Researcher: The target is single-stranded DNA-binding protein.

Target sequence: MGIQVEFNPDLALRDISEFKKGNRKVEECIPENLEAGKAYPFFKKDQRNYWLFGEIPLLQTKGNGVLSRPRASIVMLEATHFLVDGEVYTRGKYKVVEVFRDNKIYFEGLDRVGSKNF

Starting minibinder: GIRISFSRKNPNVFDIRAYDADTGEVYASKEFRFDEDYSSRESREKNREILYEAIQFILELIRELSRQ

Backbone model:
């Protein structure tokens, strides 16, 4: 039994190349040329509960078992849960606070702490 | 490369550390201890604050390590 958390501590999205290849919607990906101060839409599978007033990392992920790359810090502006054919999804908008420089930092995601412990 | 990762000491205690994956050098490490009792509002609120603190620690690490 591990740590129980009430909310997702980060937003993890795919590289924009997955949209360009036709594998993902554009809102499932990190936009090209992120800019501090701008807001962007996002779309995620499952019910995600985000902080709406805290600064969290935006992570570029390749999926399960692969380390993520930090791209930016963001503030979540809105998040809405909805159903399609019995499946829950989350959509909303985030505002970029700071865009991180391209670096060789890899991150094991905060949701591993929470999800492993549920 | 540099890796930010978690090391689990027991069910409610984690170290978050930044280290060089090639040499093993640890650049930073901090322990976060969560309350195992999830039954009270007070304990859940405390754990939420600890999680936020851990997120802020991670964000600051990324900033520091990105500056070189």
């Amino acid at each position: 039994m591990g740590i129980q958390v009430e909310f997702n501590p980060d937003l993890a999205l795919r590289d924009i190349s997955e949209f360009k290849k036709g594998n993902r919607k554009v809102e499932e990906c990190i936009p090209e040329n992120l800019e501090a101060g701008k807001a962007y839409p996002f779309f995620k599978k499952d019910q995600r509960n985000y902080w709406l007033f805290g600064e969290i990392p935006l992570l570029q992920t390749k999926g399960n078992g692969v380390l993520s790359r930090p791209r930016a810090s963001i503030v979540m502006l809105e998040a809405t849960h909805f159903l399609v054919d019995g499946e829950v999804y989350t959509r909303g908008k985030y505002k970029v606070v700071e865009v991180f420089r391209d670096n060789k930092i890899y991150f094991e995601g905060l949701d591993r702490v929470g999800s492993k412990n549920f | 490369g540099i890796r930010i990762s978690f090391s689990r000491k027991n069910p409610n205690v984690f170290d978050i550390r930044a280290y060089d994956a090639d040499t093993g050098e640890v650049y930073a490490s901090k322990e976060f201890r969560f309350d195992e009792d999830y039954s009270s509002r007070e304990s859940r609120e405390k754990n939420r604050e600890i999680l936020y603190e851990a997120i802020q620690f991670i964000l600051e690490l990324i900033r520091e390590l990105s500056r070189q």

Modeller: All structures and outcomes here are computed rather than measured, with each substitution judged by how a prediction model scores the interface.

Researcher: What does F6L+Y52M do to the binder?

Modeller: It ranks about level, so the starting design remains the template for further substitutions. The binder's F6, on its first strand, lies against target F107, G109 and L110, whereas leucine only grazes that area. In the binder's helix, methionine at 52 keeps the tyrosine's contact with target W51 but loses G54.

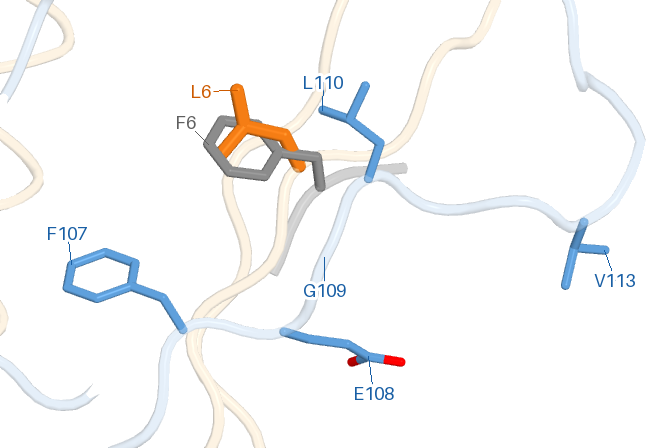
F6L near target F107, G109 and L110, with the old side chain gray, the new one orange and target residues blue. Each close-up shows one of several predicted models, with close polar atoms joined by dashes; some don't hold up in repeat predictions, and the text doesn't count them.

Researcher: And F14W+I55W?

Modeller: That ranks lower. On the binder's second strand, position 14 trades target I3 for V113 and F118. In the helix, I55 fits against target P9, W51 and I56; tryptophan hydrogen-bonds to the P9 backbone but leaves the other two for D10 and P57. It may be too bulky there, though neither substitution is tested alone.

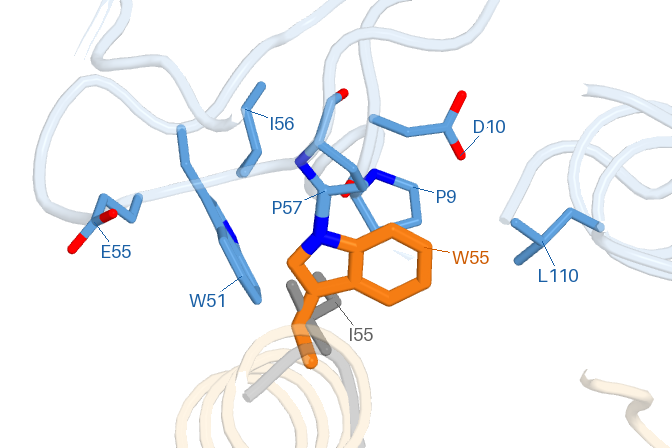
I55W among target P9, D10, W51, I56 and P57.

Researcher: What about I58A+L59A?

Modeller: It is far inferior by the score. In the template's helix, I58 touches target F107, and L59 nestles among target E55, I56, P57 and S73. With two alanines the binder cannot be placed reliably, plausibly because so much hydrophobic surface is gone.

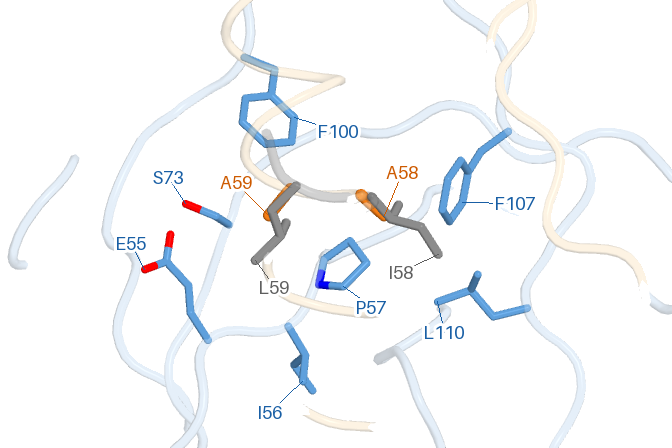
I58A+L59A beside target E55, I56, P57, S73 and F107.

Researcher: How does P11L+L59A fare?

Modeller: It ranks far lower, again with an uncertain placement. The binder's loop residue P11 only skims target G2 and I3, so losing the well-embedded L59 is the likelier cause, although replacing proline could also alter the loop.

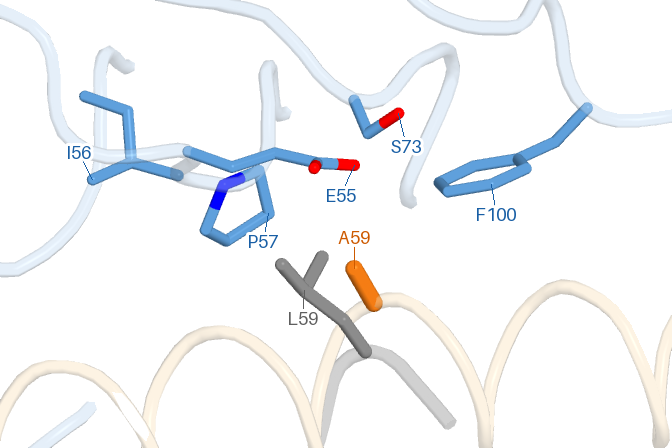
L59A with target E55, I56, P57 and S73.

Researcher: And F6L+L59S?

Modeller: This variant ranks lower, and its docking is too uncertain to assign new contacts. Since F6L is tolerated alongside Y52M, suspicion falls on the small, polar serine, a poor substitute for leucine against target I56 and P57.

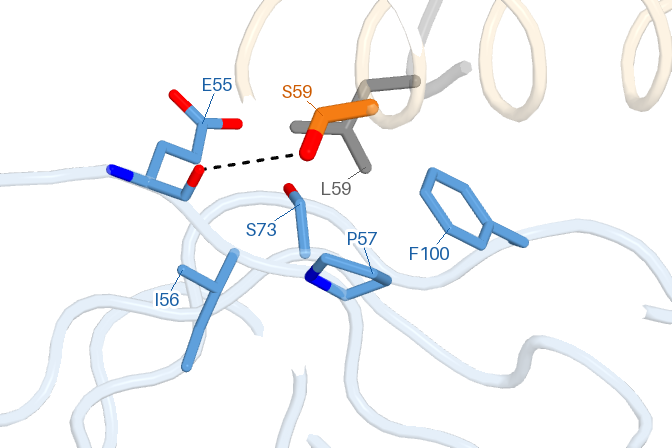
L59S with target E55, I56, P57 and S73.

Researcher: What happens with F14L+I58T?

Modeller: It ranks higher and becomes the template. Binder position 14 shifts from target I3 to F118, while threonine at 58 keeps the contact with target F107, perhaps because it is branched like isoleucine. Binder F6 also gains a backbone hydrogen bond with target E108, extending the pairing between their strands. That bond also appears with F14W+I55W, so it cannot by itself explain the gain.

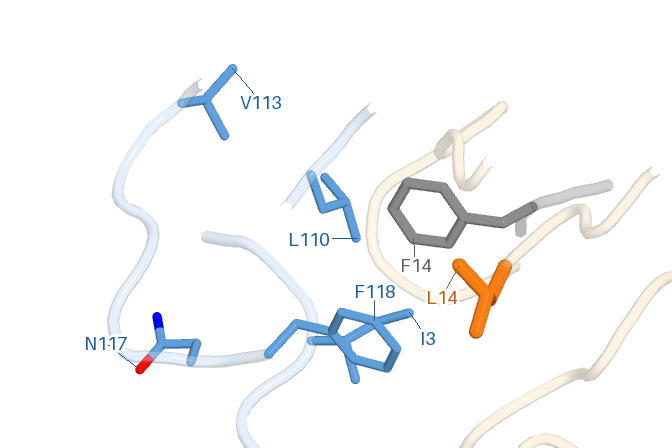
F14L near target I3, V113 and F118.

Researcher: What does F6I+Y52F do on that template?

Modeller: By the score it is inferior. Isoleucine at 6 retains target L110 and the backbone bond to E108, but loses the ring's contacts with F107 and F118. Phenylalanine at 52 meets target W51 and G54 just as tyrosine does, which points to position 6 as the problem.

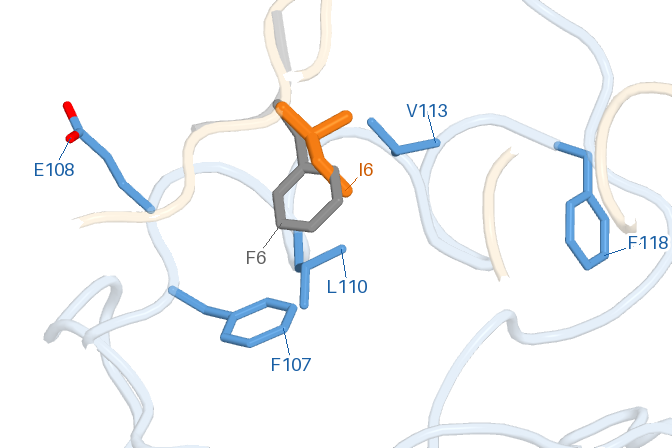
F6I beside target F107, E108, L110 and F118.

Researcher: And F6I+N12L?

Modeller: It also ranks lower. Isoleucine again keeps target L110 without F107 or F118, and this time the E108 backbone bond goes too. The binder's loop residue N12 only brushes target I3, and leucine there finds no lasting partner.

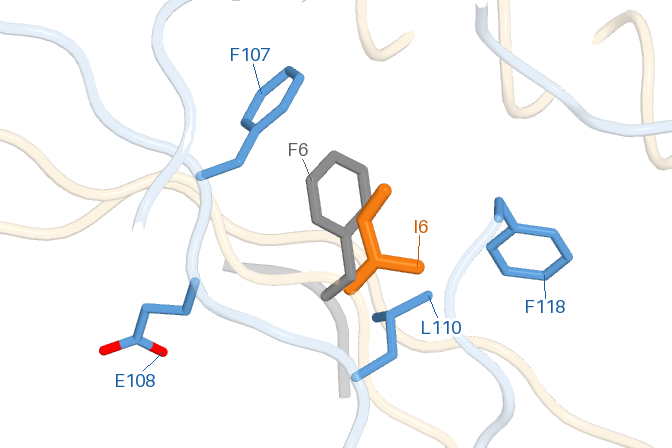
F6I with target F107, E108, L110 and F118.

Researcher: How about Y19T+R63Y?

Modeller: That ranks far lower. Threonine loses the hydrogen bond from Y19, on the binder's second strand, to target E108. In the helix, R63 forms salt bridges with target E55 and E98; tyrosine still touches E98 but has no positive charge. Removing partners from these acidic residues probably accounts for the drop.

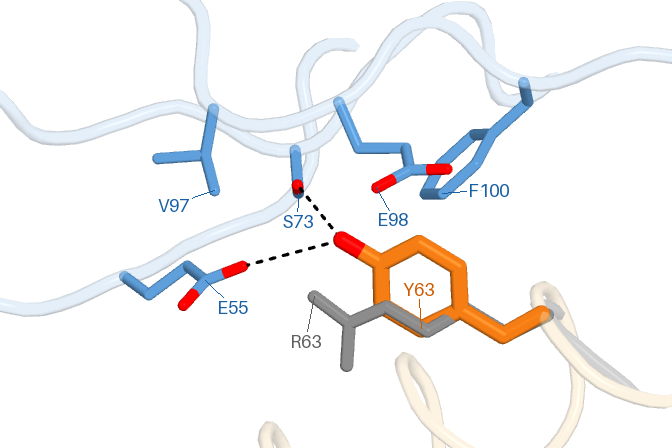
R63Y near target E55, S73 and E98.

Researcher: What comes of R3L+I55F?

Modeller: It is inferior by the score. R3, on the binder's first strand, touches target L67 and forms a salt bridge with E108; leucine exchanges both for Y106. Phenylalanine at 55 keeps target P9 and I56 but loses W51. Either loss could matter.

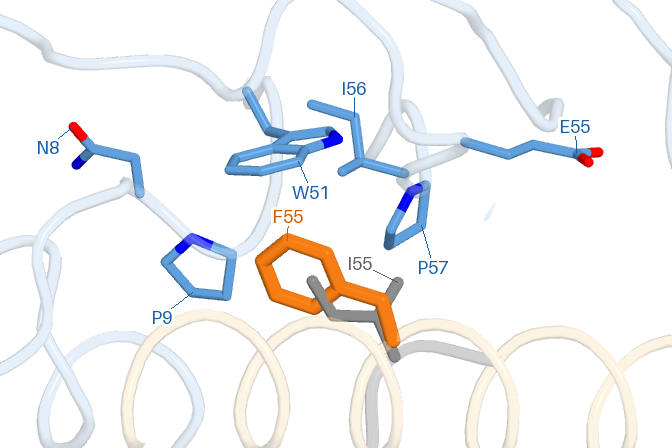
I55F among target P9, W51 and I56.

Researcher: And F6L+Y19E?

Modeller: The pair ranks lower. Leucine at 6 loses target F118 but keeps F107 and L110, adding a backbone bond to the latter. Glutamate at 19 loses the hydrogen bond to target E108 and may be repelled by its like charge. Contacts with target Q4, G54 and L67 also disappear elsewhere.

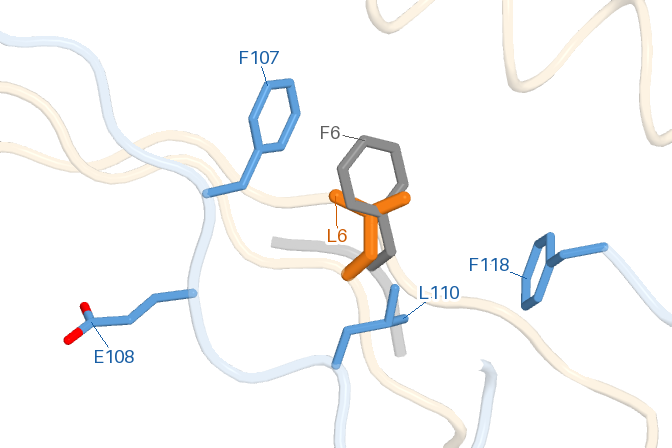
F6L beside target F107, E108, L110 and F118.

Researcher: Where does R48Q+I55M land?

Modeller: Lower than the template. Glutamine at helix position 48 stays against target F7 but cannot reproduce arginine's salt bridge with E6. Methionine at 55 keeps target P9 and reaches P57 while giving up W51 and I56. That suggests isoleucine's compact, branched shape suits this patch.

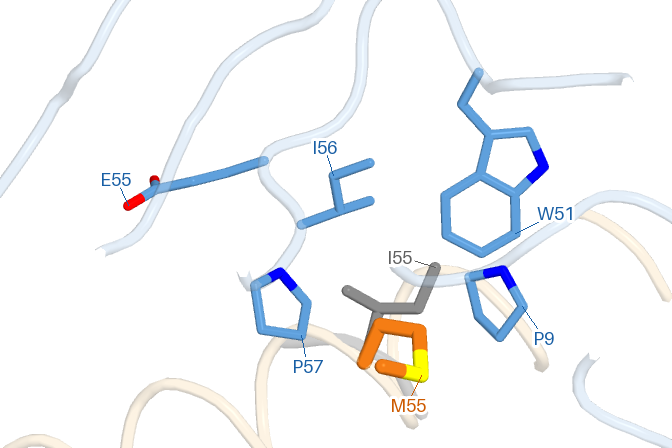
I55M among target P9, W51, I56 and P57.

Researcher: What about R3L+F6Y?

Modeller: It ranks lower. Leucine at 3 touches target L67 and Y106 but forfeits the E108 salt bridge. Tyrosine at 6 keeps target F107 and L110, swaps F118 for G109, and loses the backbone bond to E108. A new hydrogen bond from binder Y52 to the target's E55 backbone apparently does not compensate.

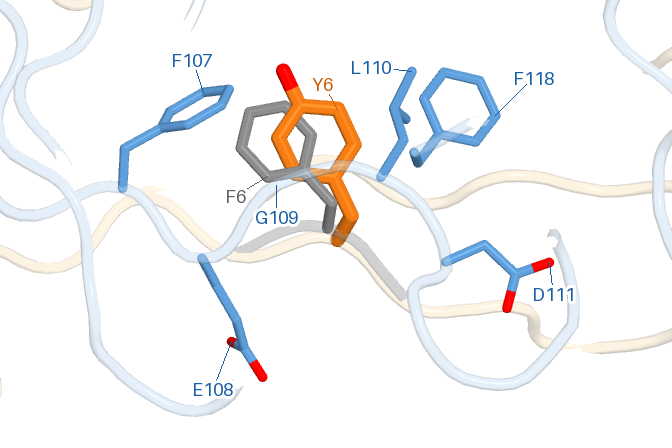
F6Y near target F107, E108, G109, L110 and F118.

Researcher: And Y38N+Y52K?

Modeller: This variant is superior by the score and is carried forward as the template. The binder's loop residue Y38 rests on target Q4, whereas asparagine hardly reaches G2 and Q4. Lysine at 52 loses target G54 but stays on W51, where a long, positively charged side chain could suit the aromatic ring. Elsewhere, binder F6 and L14 gain target V113, and binder Q56 loses its bond to the target's E55 backbone. These mixed changes do not clearly explain the improvement.

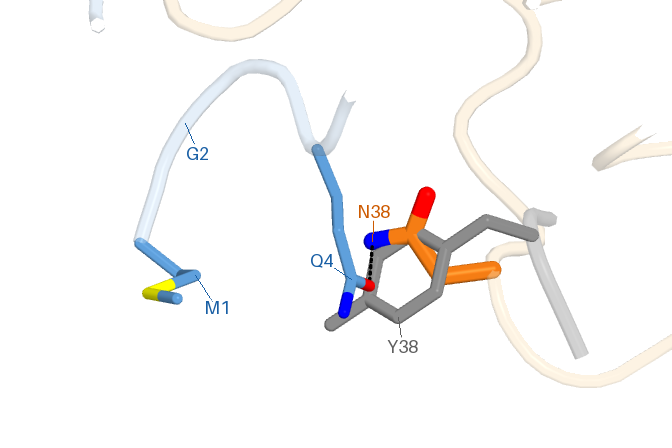
Y38N beside target M1, G2 and Q4.

Researcher: How does P11W+L59M compare?

Modeller: It ranks far lower, despite added contacts. Tryptophan at 11 covers target M1, G2 and I3, a stretch that proline scarcely meets. Methionine at 59 keeps target I56 and P57 but trades E55 for S73 and F100, and binder R63 no longer lies against target E98. The helix may sit less well, but the contacts leave the size of the drop unexplained.

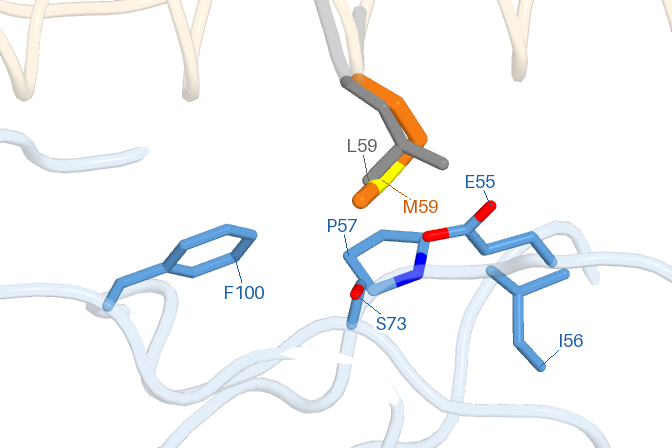
L59M among target E55, I56, P57, S73 and F100.

Researcher: What does I4V+L59G give?

Modeller: A far inferior design by the score, with the binder displaced. In the template, I4 on the first strand touches target I105 and F107 and makes backbone bonds with Y106 and E108, while binder L59 holds target E55, I56 and P57. Neither replacement keeps a stable contact. Glycine removes the side chain and tends to destabilize helices, so valine's losses may simply follow from the displacement.

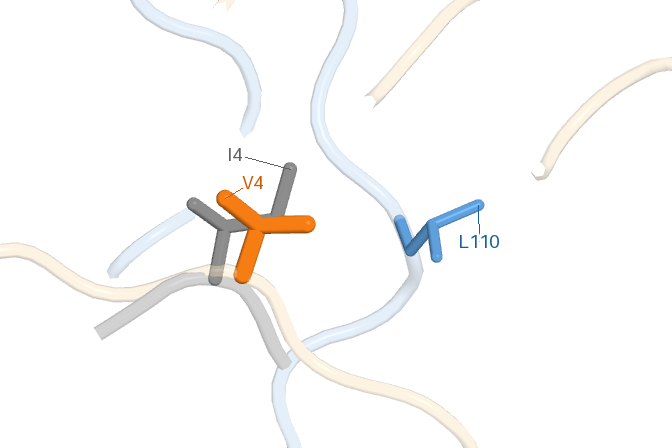
I4V near target L110, with the old binder superimposed on the new pose.

Researcher: And L51S+K52Q?

Modeller: That ranks lower, and the binder again moves. Its helix residue L51 lies against target V5 and F7, which serine fails to hold, and glutamine at 52 has only a glancing contact with target W51 where lysine rests on it. Poorer coverage of this hydrophobic surface is a plausible cause.

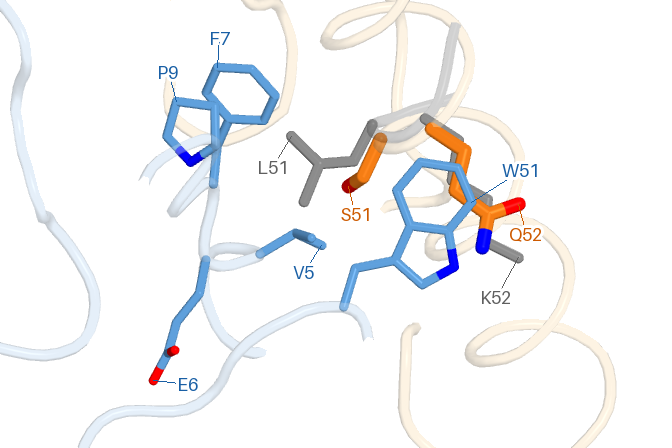
L51S+K52Q beside target V5, F7 and W51.

Researcher: What about G1P+K52P?

Modeller: It ranks far lower. Proline at 1 meets target Y106, where glycine only brushes K104, and proline at 52 still touches target W51. However, binder L51 loses target V5, and binder F6 and L14 lose target V113. Proline lacks the backbone NH needed for helical hydrogen bonding, so distortion around binder position 52 is a reasonable inference.

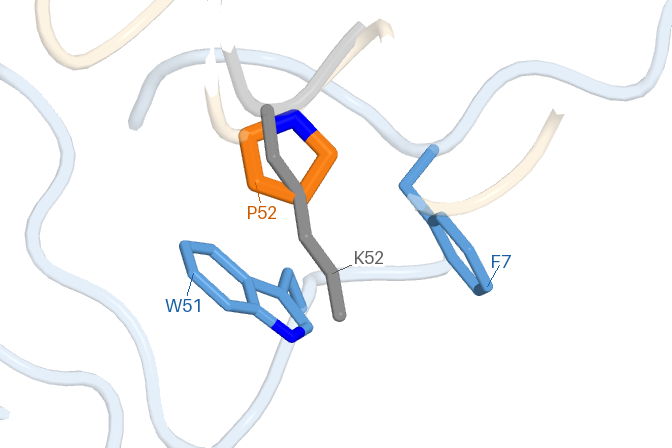
K52P near target F7 and W51.

Researcher: How does I4L+F6M do?

Modeller: It is inferior by the score. Leucine at 4 preserves isoleucine's contacts and backbone bonds. Methionine at 6 retains only target L110, losing F107, V113 and the E108 backbone bond, and binder I2 slips off target I105. Position 6 looks the likelier cause.

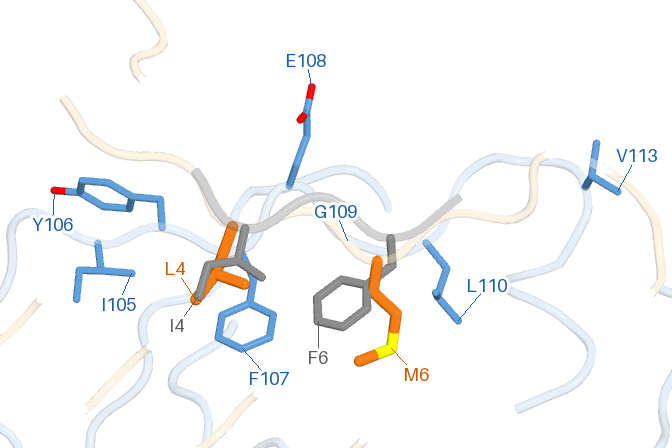
I4L+F6M along target I105, Y106, F107, E108, L110 and V113.

Researcher: Which design is best overall?

Modeller: The template carrying F14L+Y38N+Y52K+I58T. It ranks far higher than the start, and its interface is predicted with confidence.

Final sequence: GIRISFSRKNPNVLDIRAYDADTGEVYASKEFRFDEDNSSRESREKNREILKEAIQFTLELIRELSRQ

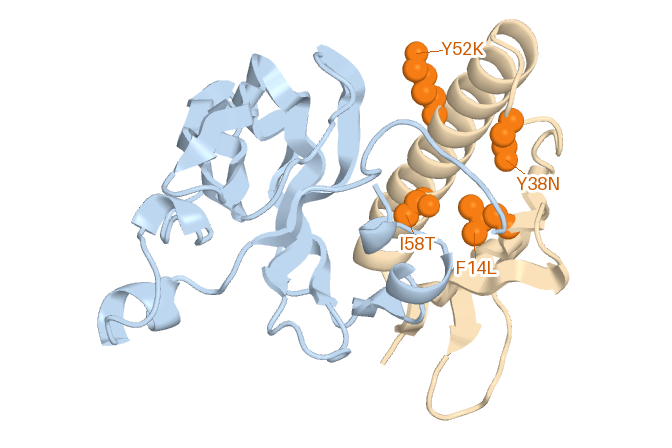
The final complex, with the target pale blue, the binder pale orange and the side chains of F14L+Y38N+Y52K+I58T as orange spheres.

Researcher: What does this target want from a binder?

Modeller: The predictions favor a paired strand and a closely fitted helix. On the strand, binder I2, I4 and F6 make backbone bonds with target K104, Y106 and E108, while their hydrophobic side chains cover I105, F107, L110 and V113. Phenylalanine is the safest choice at 6, although leucine is tolerated in one pairing.

Along the helix, they favor aliphatic residues: L51 against target V5 and F7, I55 against target P9, W51 and I56, and especially L59 against target E55, I56 and P57. Around this core, binder R63 pairs with the acidic target residues E55 and E98, while binder R3 and Y19 offer target E108 a positive charge and a hydrogen bond. Binder L14 with T58, and N38 with K52, are favored as pairs, with individual contributions unresolved.

The predictions argue against shrinking L59, enlarging I55, putting proline within the helix, or stripping partners from the target's glutamates. Extra bulk and extra contacts alone do not earn a higher rank.